The target is a tetratricopeptide repeat protein from Campylobacter.

Target sequence: MVKFTLVGYLLGCANLGSLYEQGLGVKKDAQKAGEIWRKACEAKDGMSCFNLGTLYYNAMLGEKDVANAKNYLQKACAYGWNDGCEAAEAIEKAVKR

Starting binder sequence: NNPLPDIELMQRFAEKAEDPADAERMERLFQEFNELGMRIMEARRRYREEPSEELKELGKRLFRQAMEVLREMNELARRVLAQ

Co-folded model of the target and the binder:
């Protein structure tokens, strides 16, 4: 049995999504960035969960989707990405007002 | 056509790979992919602060390099899983 971890691979995936989101050297494509980040978030990459949450909140995948944004930011928090904790809390406070 | 990350494929590779040489090669590819990812993050940060044609050209090179590594990772995984 060989020991093997996906952490470095998932970080690379998250950063590839940033190229698509930014359009840096490739045509800007928020949908493709979202696809990459969603799959990496499912594999528990907190940064990808955070990035996906911001796409939903900023209406970059269609209409603004606060419910999905909060859910993915909460996952980012749960997976150790502290900015997700703060962002999800901020959304929760804004929604309750 | 540009390949996308296939995380399920990589997970299956991690579960099934038996030959240490295949695992070592994939680890080197992961390291290269991660290093490219860090360069992408830095280029993105610089571009957001001050867009330039030089940063766009760097992004093109990083993207092409990432696509080559991604293709090689997918090909290795598929070959191993077909055994």
């Amino acid at each position: 049995m060989v020991k093997f971890t996906l952490v470095g691979y998932l970080l690379g995936c998250a950063n590839l999504g940033s190229l698509y989101e930014q359009g840096l050297g490739v045509k800007k494509d928020a949908q493709k960035a979202g696809e990459i980040w969603r799959k990496a978030c499912e594999a528990k990459d907190g940064m990808s969960c955070f990035n996906l949450g911001t796409l939903y909140y900023n209406a970059m995948l269609g209409e603004k989707d606060v419910a999905n944004a909060k859910n993915y930011l909460q996952k980012a928090c749960a997976y150790g990405w502290n900015d997700g904790c703060e962002a999800a809390e901020a959304i929760e406070k804004a929604v309750k007002r | 056509n540009n390949p996308l990350p296939d995380i399920e494929l990589m997970q299956r590779f991690a579960e099934k790979a038996e030959d240490p040489a295949d695992a070592e090669r994939m680890e080197r590819l992961f390291q290269e992919f991660n290093e490219l990812g860090m360069r992408i993050m830095e280029a993105r940060r610089r571009y957001r602060e001050e867009p330039s044609e030089e940063l766009k050209e760097l992004g093109k090179r990083l993207f092409r390099q990432a696509m080559e590594v991604l293709r090689e990772m997918n090909e290795l995984a598929r070959r191993v899983l077909a055994q």

All structures and binding outcomes described here are computer predictions, not measurements.

## Step 1: Met26 to Phe

Met26, in the binder's second helix, lay against the target's Phe4. Under the edit to Phe, predicted binding was worse, and the starting design remained the incumbent. The new ring still met Phe4, but the binder's Phe13 and Glu27 lost touch with that residue, while its Phe30 traded target Leu6 for Gly8. A rigid ring in place of flexible methionine may have crowded the side chains gathered around Phe4.

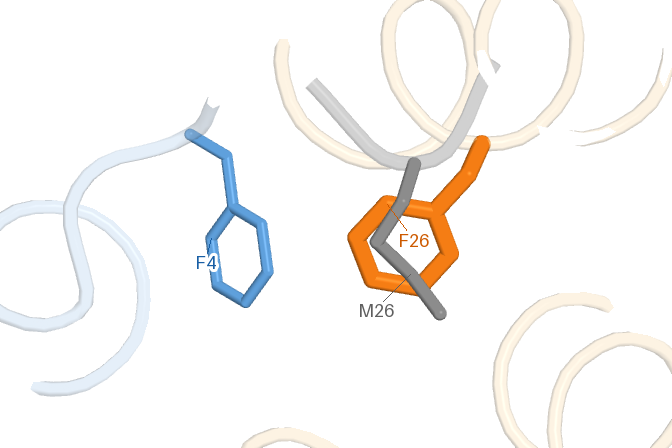
Met26 to Phe is shown beside target Phe4, with the old side chain gray, the new one orange and target residues blue. Here and below, any dashes link polar atoms that lie close in one sampled model; some don't hold up in repeat predictions, and the text doesn't count them.

## Step 2: Phe30 to Ile

One helical turn along, the binder's Phe30 touched target Phe4, Leu6 and Tyr9. When the Ile variant was examined, the result was a predicted gain, and it became the incumbent. Ile30 kept Phe4 and Tyr9 and met Gly8 instead of Leu6. Glycine leaves the surface of a helix exposed, and a compact hydrophobic side chain probably settled there more easily than a ring.

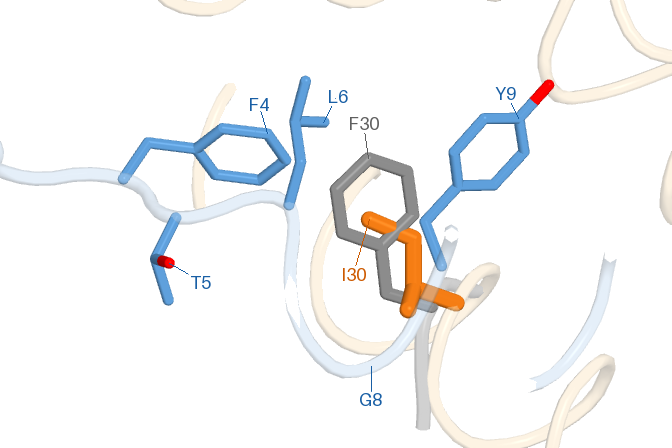
Phe30 to Ile is shown with target Phe4, Leu6, Gly8 and Tyr9.

## Step 3: Pro5 to Ile and Pro20 to Arg

Pro5, in the binder's opening loop, rested on target Cys13, Leu16 and Ile36; Pro20, in the second helix, touched target Val2. Changing them to Ile and Arg was neutral for predicted binding, and neither edit was kept. Ile5 held Leu16 and Ile36 but not Cys13, and Arg20 only grazed Val2. A modest aliphatic residue seemed acceptable at position 5, although opposing effects of the two edits could have canceled.

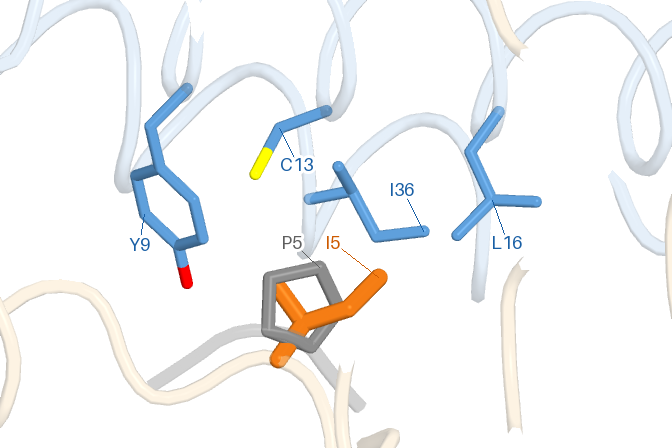
Pro5 to Ile is shown with target Cys13, Leu16 and Ile36.

## Step 4: Ile7 to Ser

Ile7, in the binder's first helix, nestled among target Leu10, Cys13, Lys39 and Ala40. With Ser in its place, modelled binding was weaker. Serine only brushed the surrounding target residues. The site is largely nonpolar, if the hydrocarbon stem of the lysine is included, and a short, polar side chain probably left it underfilled.

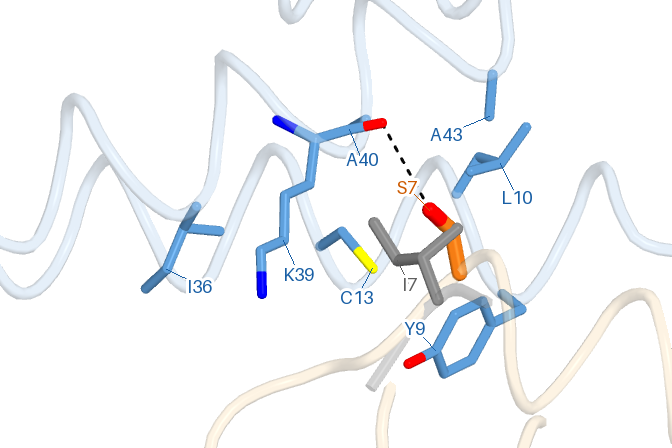
Ile7 to Ser is shown with target Leu10, Cys13, Lys39 and Ala40.

## Step 5: Pro5 to Tyr and Tyr47 to Lys

The binder's Pro5 sat on target Cys13, Leu16 and Ile36, and Tyr47, in its second helix, lay on target Leu24. For the variant carrying Tyr5 and Lys47, the prediction was a large loss relative to the incumbent. Tyr5 retained only Ile36, and Lys47 found no lasting partner. Nonpolar contact thus thinned in two separate places, and the loss could not be assigned to either edit alone.

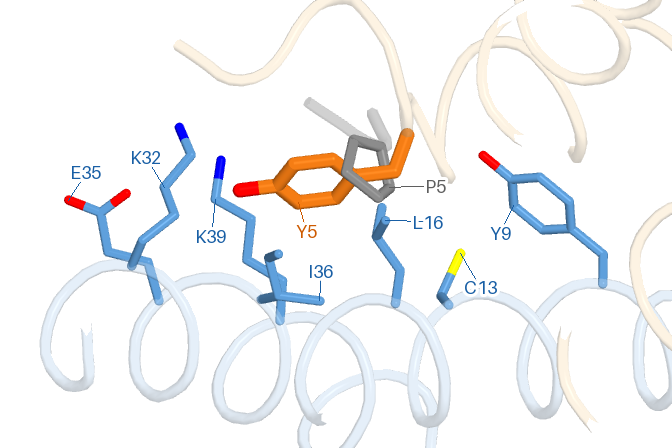
Pro5 to Tyr is shown with target Cys13, Leu16 and Ile36.

## Step 6: Ile30 to Trp

The binder's Ile30 covered target Phe4, Gly8 and Tyr9. The effect of Trp at this position was unfavorable for predicted binding, so Ile stayed. Tryptophan reached the two aromatic residues but lost Gly8. Isoleucine had now outperformed both Phe and Trp, which suggested that a close fit to the target helix mattered more here than hydrophobic bulk.

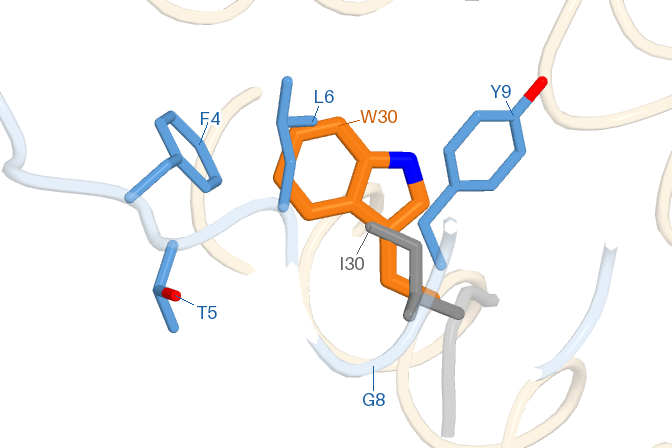
Ile30 to Trp is shown with target Phe4, Gly8 and Tyr9.

## Step 7: Met10 to Tyr and Pro20 to Phe

Met10, in the binder's first helix, spanned target Phe4, Leu6 and Tyr9, while Pro20 touched target Val2. Under the edits to Tyr and Phe, binding was predicted to be much worse. Tyr10 kept only Tyr9, and Phe20 scarcely reached Val2. The binder's Ala23 also lost Val2, and its Ile30 lost Phe4. The rings may have unsettled the fit around the target's N-terminal loop, though their separate contributions were unresolved.

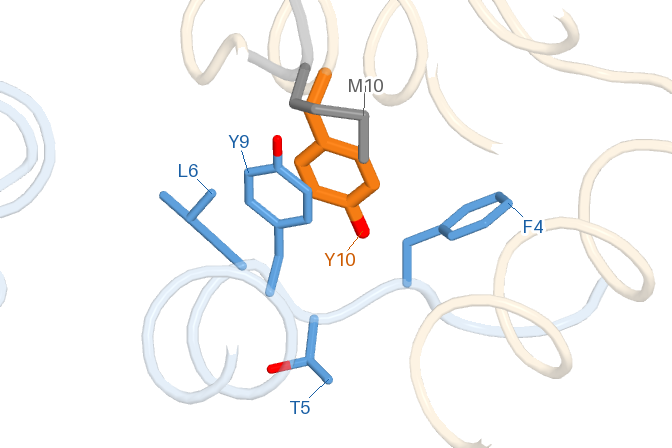
Met10 to Tyr is shown with target Phe4, Leu6 and Tyr9.

## Step 8: Met10 to Asp

The binder's Met10, in contact with target Phe4, Leu6 and Tyr9, was next changed alone, to Asp. The computed result was a large loss against the incumbent. The binder could no longer be placed on the target with confidence, so no new contacts could be described. Burying a carboxylate among hydrophobic groups costs it its water, a likely explanation here. Both replacements at this position were consistent with a need for a pliable, nonpolar chain.

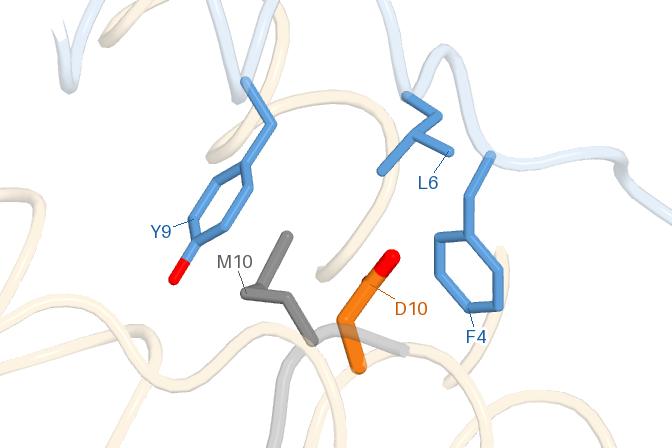
Met10 to Asp is shown with target Phe4, Leu6 and Tyr9.

## Step 9: Met67 to Arg

Met67, in the binder's third helix, leaned on target Leu16. The edit to Arg proved unfavorable for modelled binding. Arg67 made no persistent contact with the target, and a new contact between binder Asn34 and target Gly8 did not compensate. Leucine offers nothing to a charged group, so the edit probably removed useful nonpolar cover from Leu16.

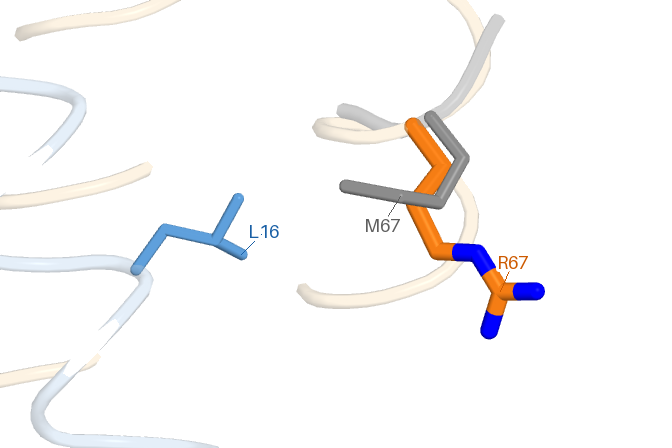
Met67 to Arg is shown beside target Leu16.

## Step 10: Glu27 to Lys and Phe33 to Leu

In the binder's second helix, Glu27 touched target Phe4, and Phe33 lay over target Tyr9 and Gly12. With Lys and Leu at these positions, expected binding was poorer. Lys27 had no stable hold on the target, whereas Leu33 kept the partners of the old ring. Elsewhere, the binder's Pro5 and Phe63 both lost target Leu16. The charge reversal, the smaller side chain at position 33, or both could have been responsible.

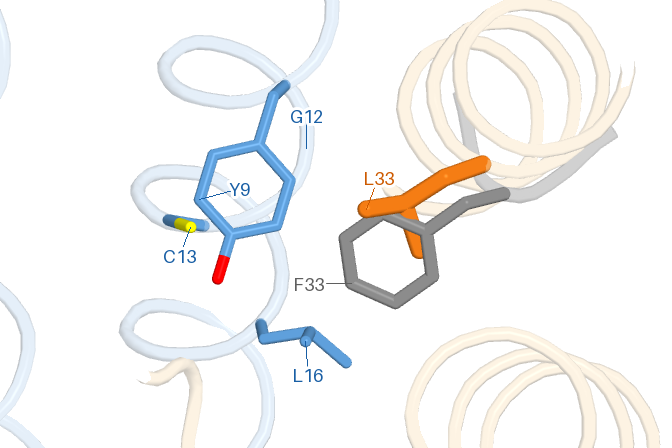
Phe33 to Leu is shown with target Tyr9, Gly12 and Leu16.

## Step 11: Pro5 to Phe

The binder's Pro5, lying on target Cys13, Leu16 and Ile36, was replaced by Phe. The result was a predicted loss relative to the incumbent. Phe5 kept the same partners, and binder Leu70 gained target Tyr9, but the backbone hydrogen bond between binder Asp6 and Tyr9 disappeared. Accommodating a ring may have shifted the loop. That reading fit the earlier variants at this position, where the pair containing Ile was tolerated and the pair containing Tyr was not.

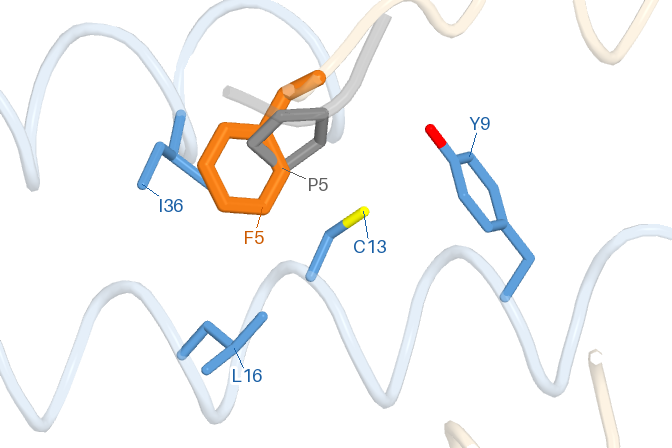
Pro5 to Phe is shown with target Tyr9, Cys13, Leu16 and Ile36.

## Step 12: Phe33 to Ile

The binder's Phe33, over target Tyr9 and Gly12, was now changed alone, to Ile. The effect on predicted binding was unfavorable. Ile33 left both partners and made only glancing contact with target Leu16; a new hydrogen bond from binder Arg44 to target Ser18 did not offset this. Together with the Leu variant, the result suggested that a broad, flat ring covered this spot best. The Phe-to-Ile exchange favored at position 30 did not transfer one turn along the helix.

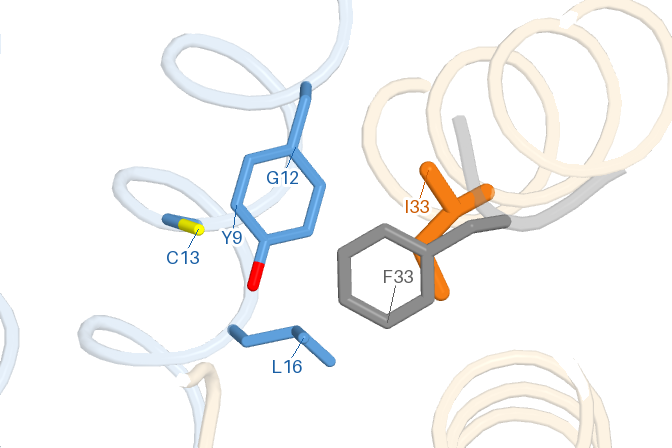
Phe33 to Ile is shown with target Tyr9, Gly12 and Leu16.

## Step 13: Gly37 to Leu

Gly37, in the binder's second helix, had only a faint contact with target Asn15. Under the edit to Leu, predicted binding was better, and this design became the incumbent. Leu37 fitted against target Gly12, Asn15 and Leu16. It probably filled a gap left where two glycines faced each other across the interface. Leucine also favors helical structure more than glycine does, which may have steadied the binder.

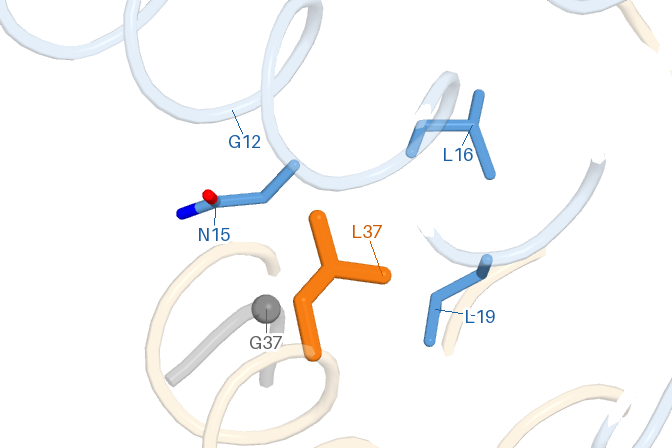
Gly37 to Leu is shown with target Gly12, Asn15 and Leu16.

## Step 14: Ala23 to Leu and Arg44 to His

Early in the binder's second helix, Ala23 hardly reached target Phe4. Much farther along, Arg44 touched target Gln22 and Leu24 and hydrogen-bonded to Gln22. For the Leu23 and His44 variant, the computed result was a gain, and both edits passed into the incumbent.

Leu23 sat against Phe4, while His44 kept only Leu24. The binder's Ile40 gained target Leu24 and its Phe63 gained target Leu19, whereas Met10 lost Phe4 and Tyr47 lost Leu24. Improved nonpolar packing may have outweighed the lost hydrogen bond, but neither edit was tested alone.

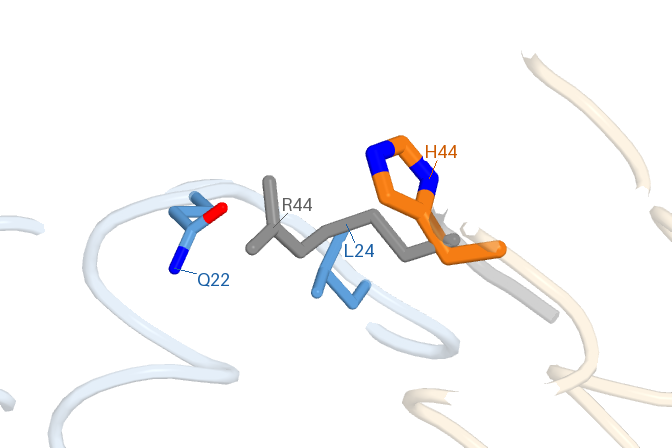
Arg44 to His is shown with target Gln22 and Leu24.

## Step 15: Ile7 to Met

The binder's Ile7 now touched target Tyr9, Leu10, Cys13, Lys39 and Ala40. The edit to Met was neutral for predicted binding and was not carried forward. Met7 exchanged Cys13 for Ala43 and kept the other partners. Set beside the Ser result, this implied that the site needed nonpolar volume but allowed some freedom of shape.

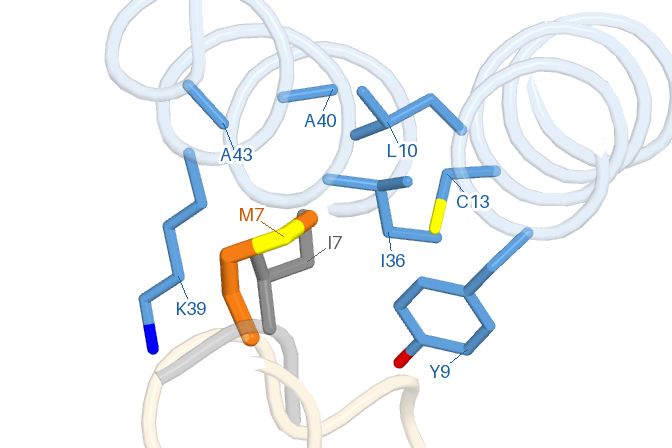
Ile7 to Met is shown with target Leu10, Cys13, Lys39, Ala40 and Ala43.

## Step 16: Gly59 to Gln

Gly59, in the binder's third helix, just skimmed target Gly25. With Gln there, modelled binding was essentially unaffected, and the incumbent stood. Gln59 made only marginal contact with target Leu24 and Gly25. Unlike position 37, this glycine apparently lay at the rim of the interface, where an added side chain had little to fill.

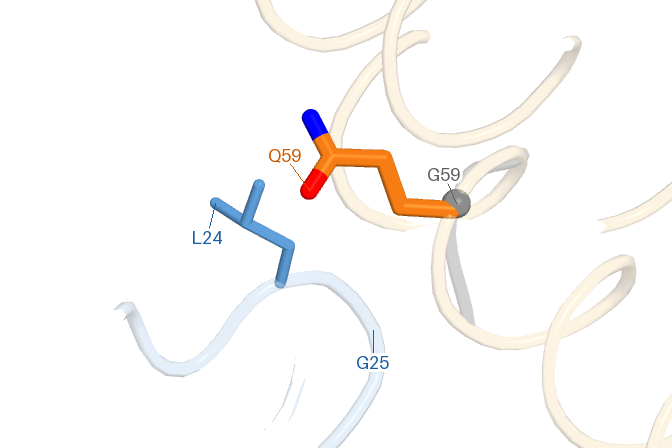
Gly59 to Gln is shown with target Leu24 and Gly25.

## The resulting design

The best design combined Phe30 to Ile, Gly37 to Leu, Ala23 to Leu and Arg44 to His. It was predicted to bind far better than the starting design, and its interface was modelled with confidence.

Final binder sequence: NNPLPDIELMQRFAEKAEDPADLERMERLIQEFNELLMRIMEAHRRYREEPSEELKELGKRLFRQAMEVLREMNELARRVLAQ

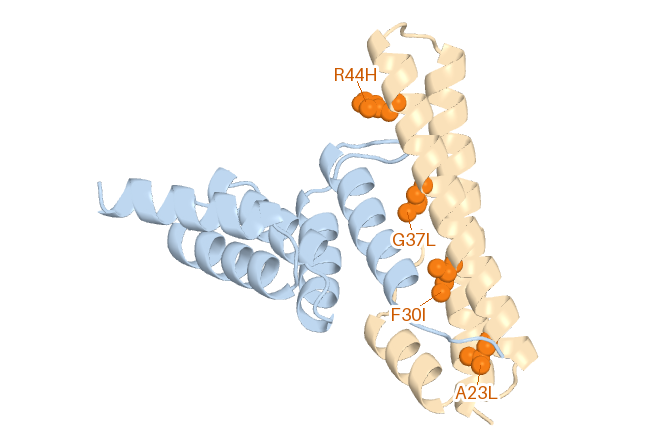
The whole final complex is shown with the target pale blue, the binder pale orange and the side chains that differ from the start as orange spheres.

The predictions favored a mainly hydrophobic binder face, with side-chain size matched to each site. Around target Phe4, Leu6 and Tyr9, they favored flexible methionines at binder positions 10 and 26, accompanied by Leu23, whose benefit was seen only together with His44. The exposed target glycines called for different shapes: compact Ile30 over Gly8, and aromatic Phe33 with space-filling Leu37 over Gly12.

The target patch around Leu10, Lys39 and Ala40 suited Ile or Met at binder position 7. Binder Pro5 covered target Leu16 and Ile36 while the neighboring Asp6 kept its backbone hydrogen bond to Tyr9. Met67 supplied further nonpolar cover for Leu16. Binder Ile40 and Phe63, which were never varied, carried the interface across target Leu19 toward Leu24 and Val26.

The predictions disfavored charge at binder positions 10 and 67, a small polar residue at 7, aromatic rings at 5, 26 and 30, and loss of the ring at 33. Added bulk was favored where it appeared to close a gap, and made little difference at the rim.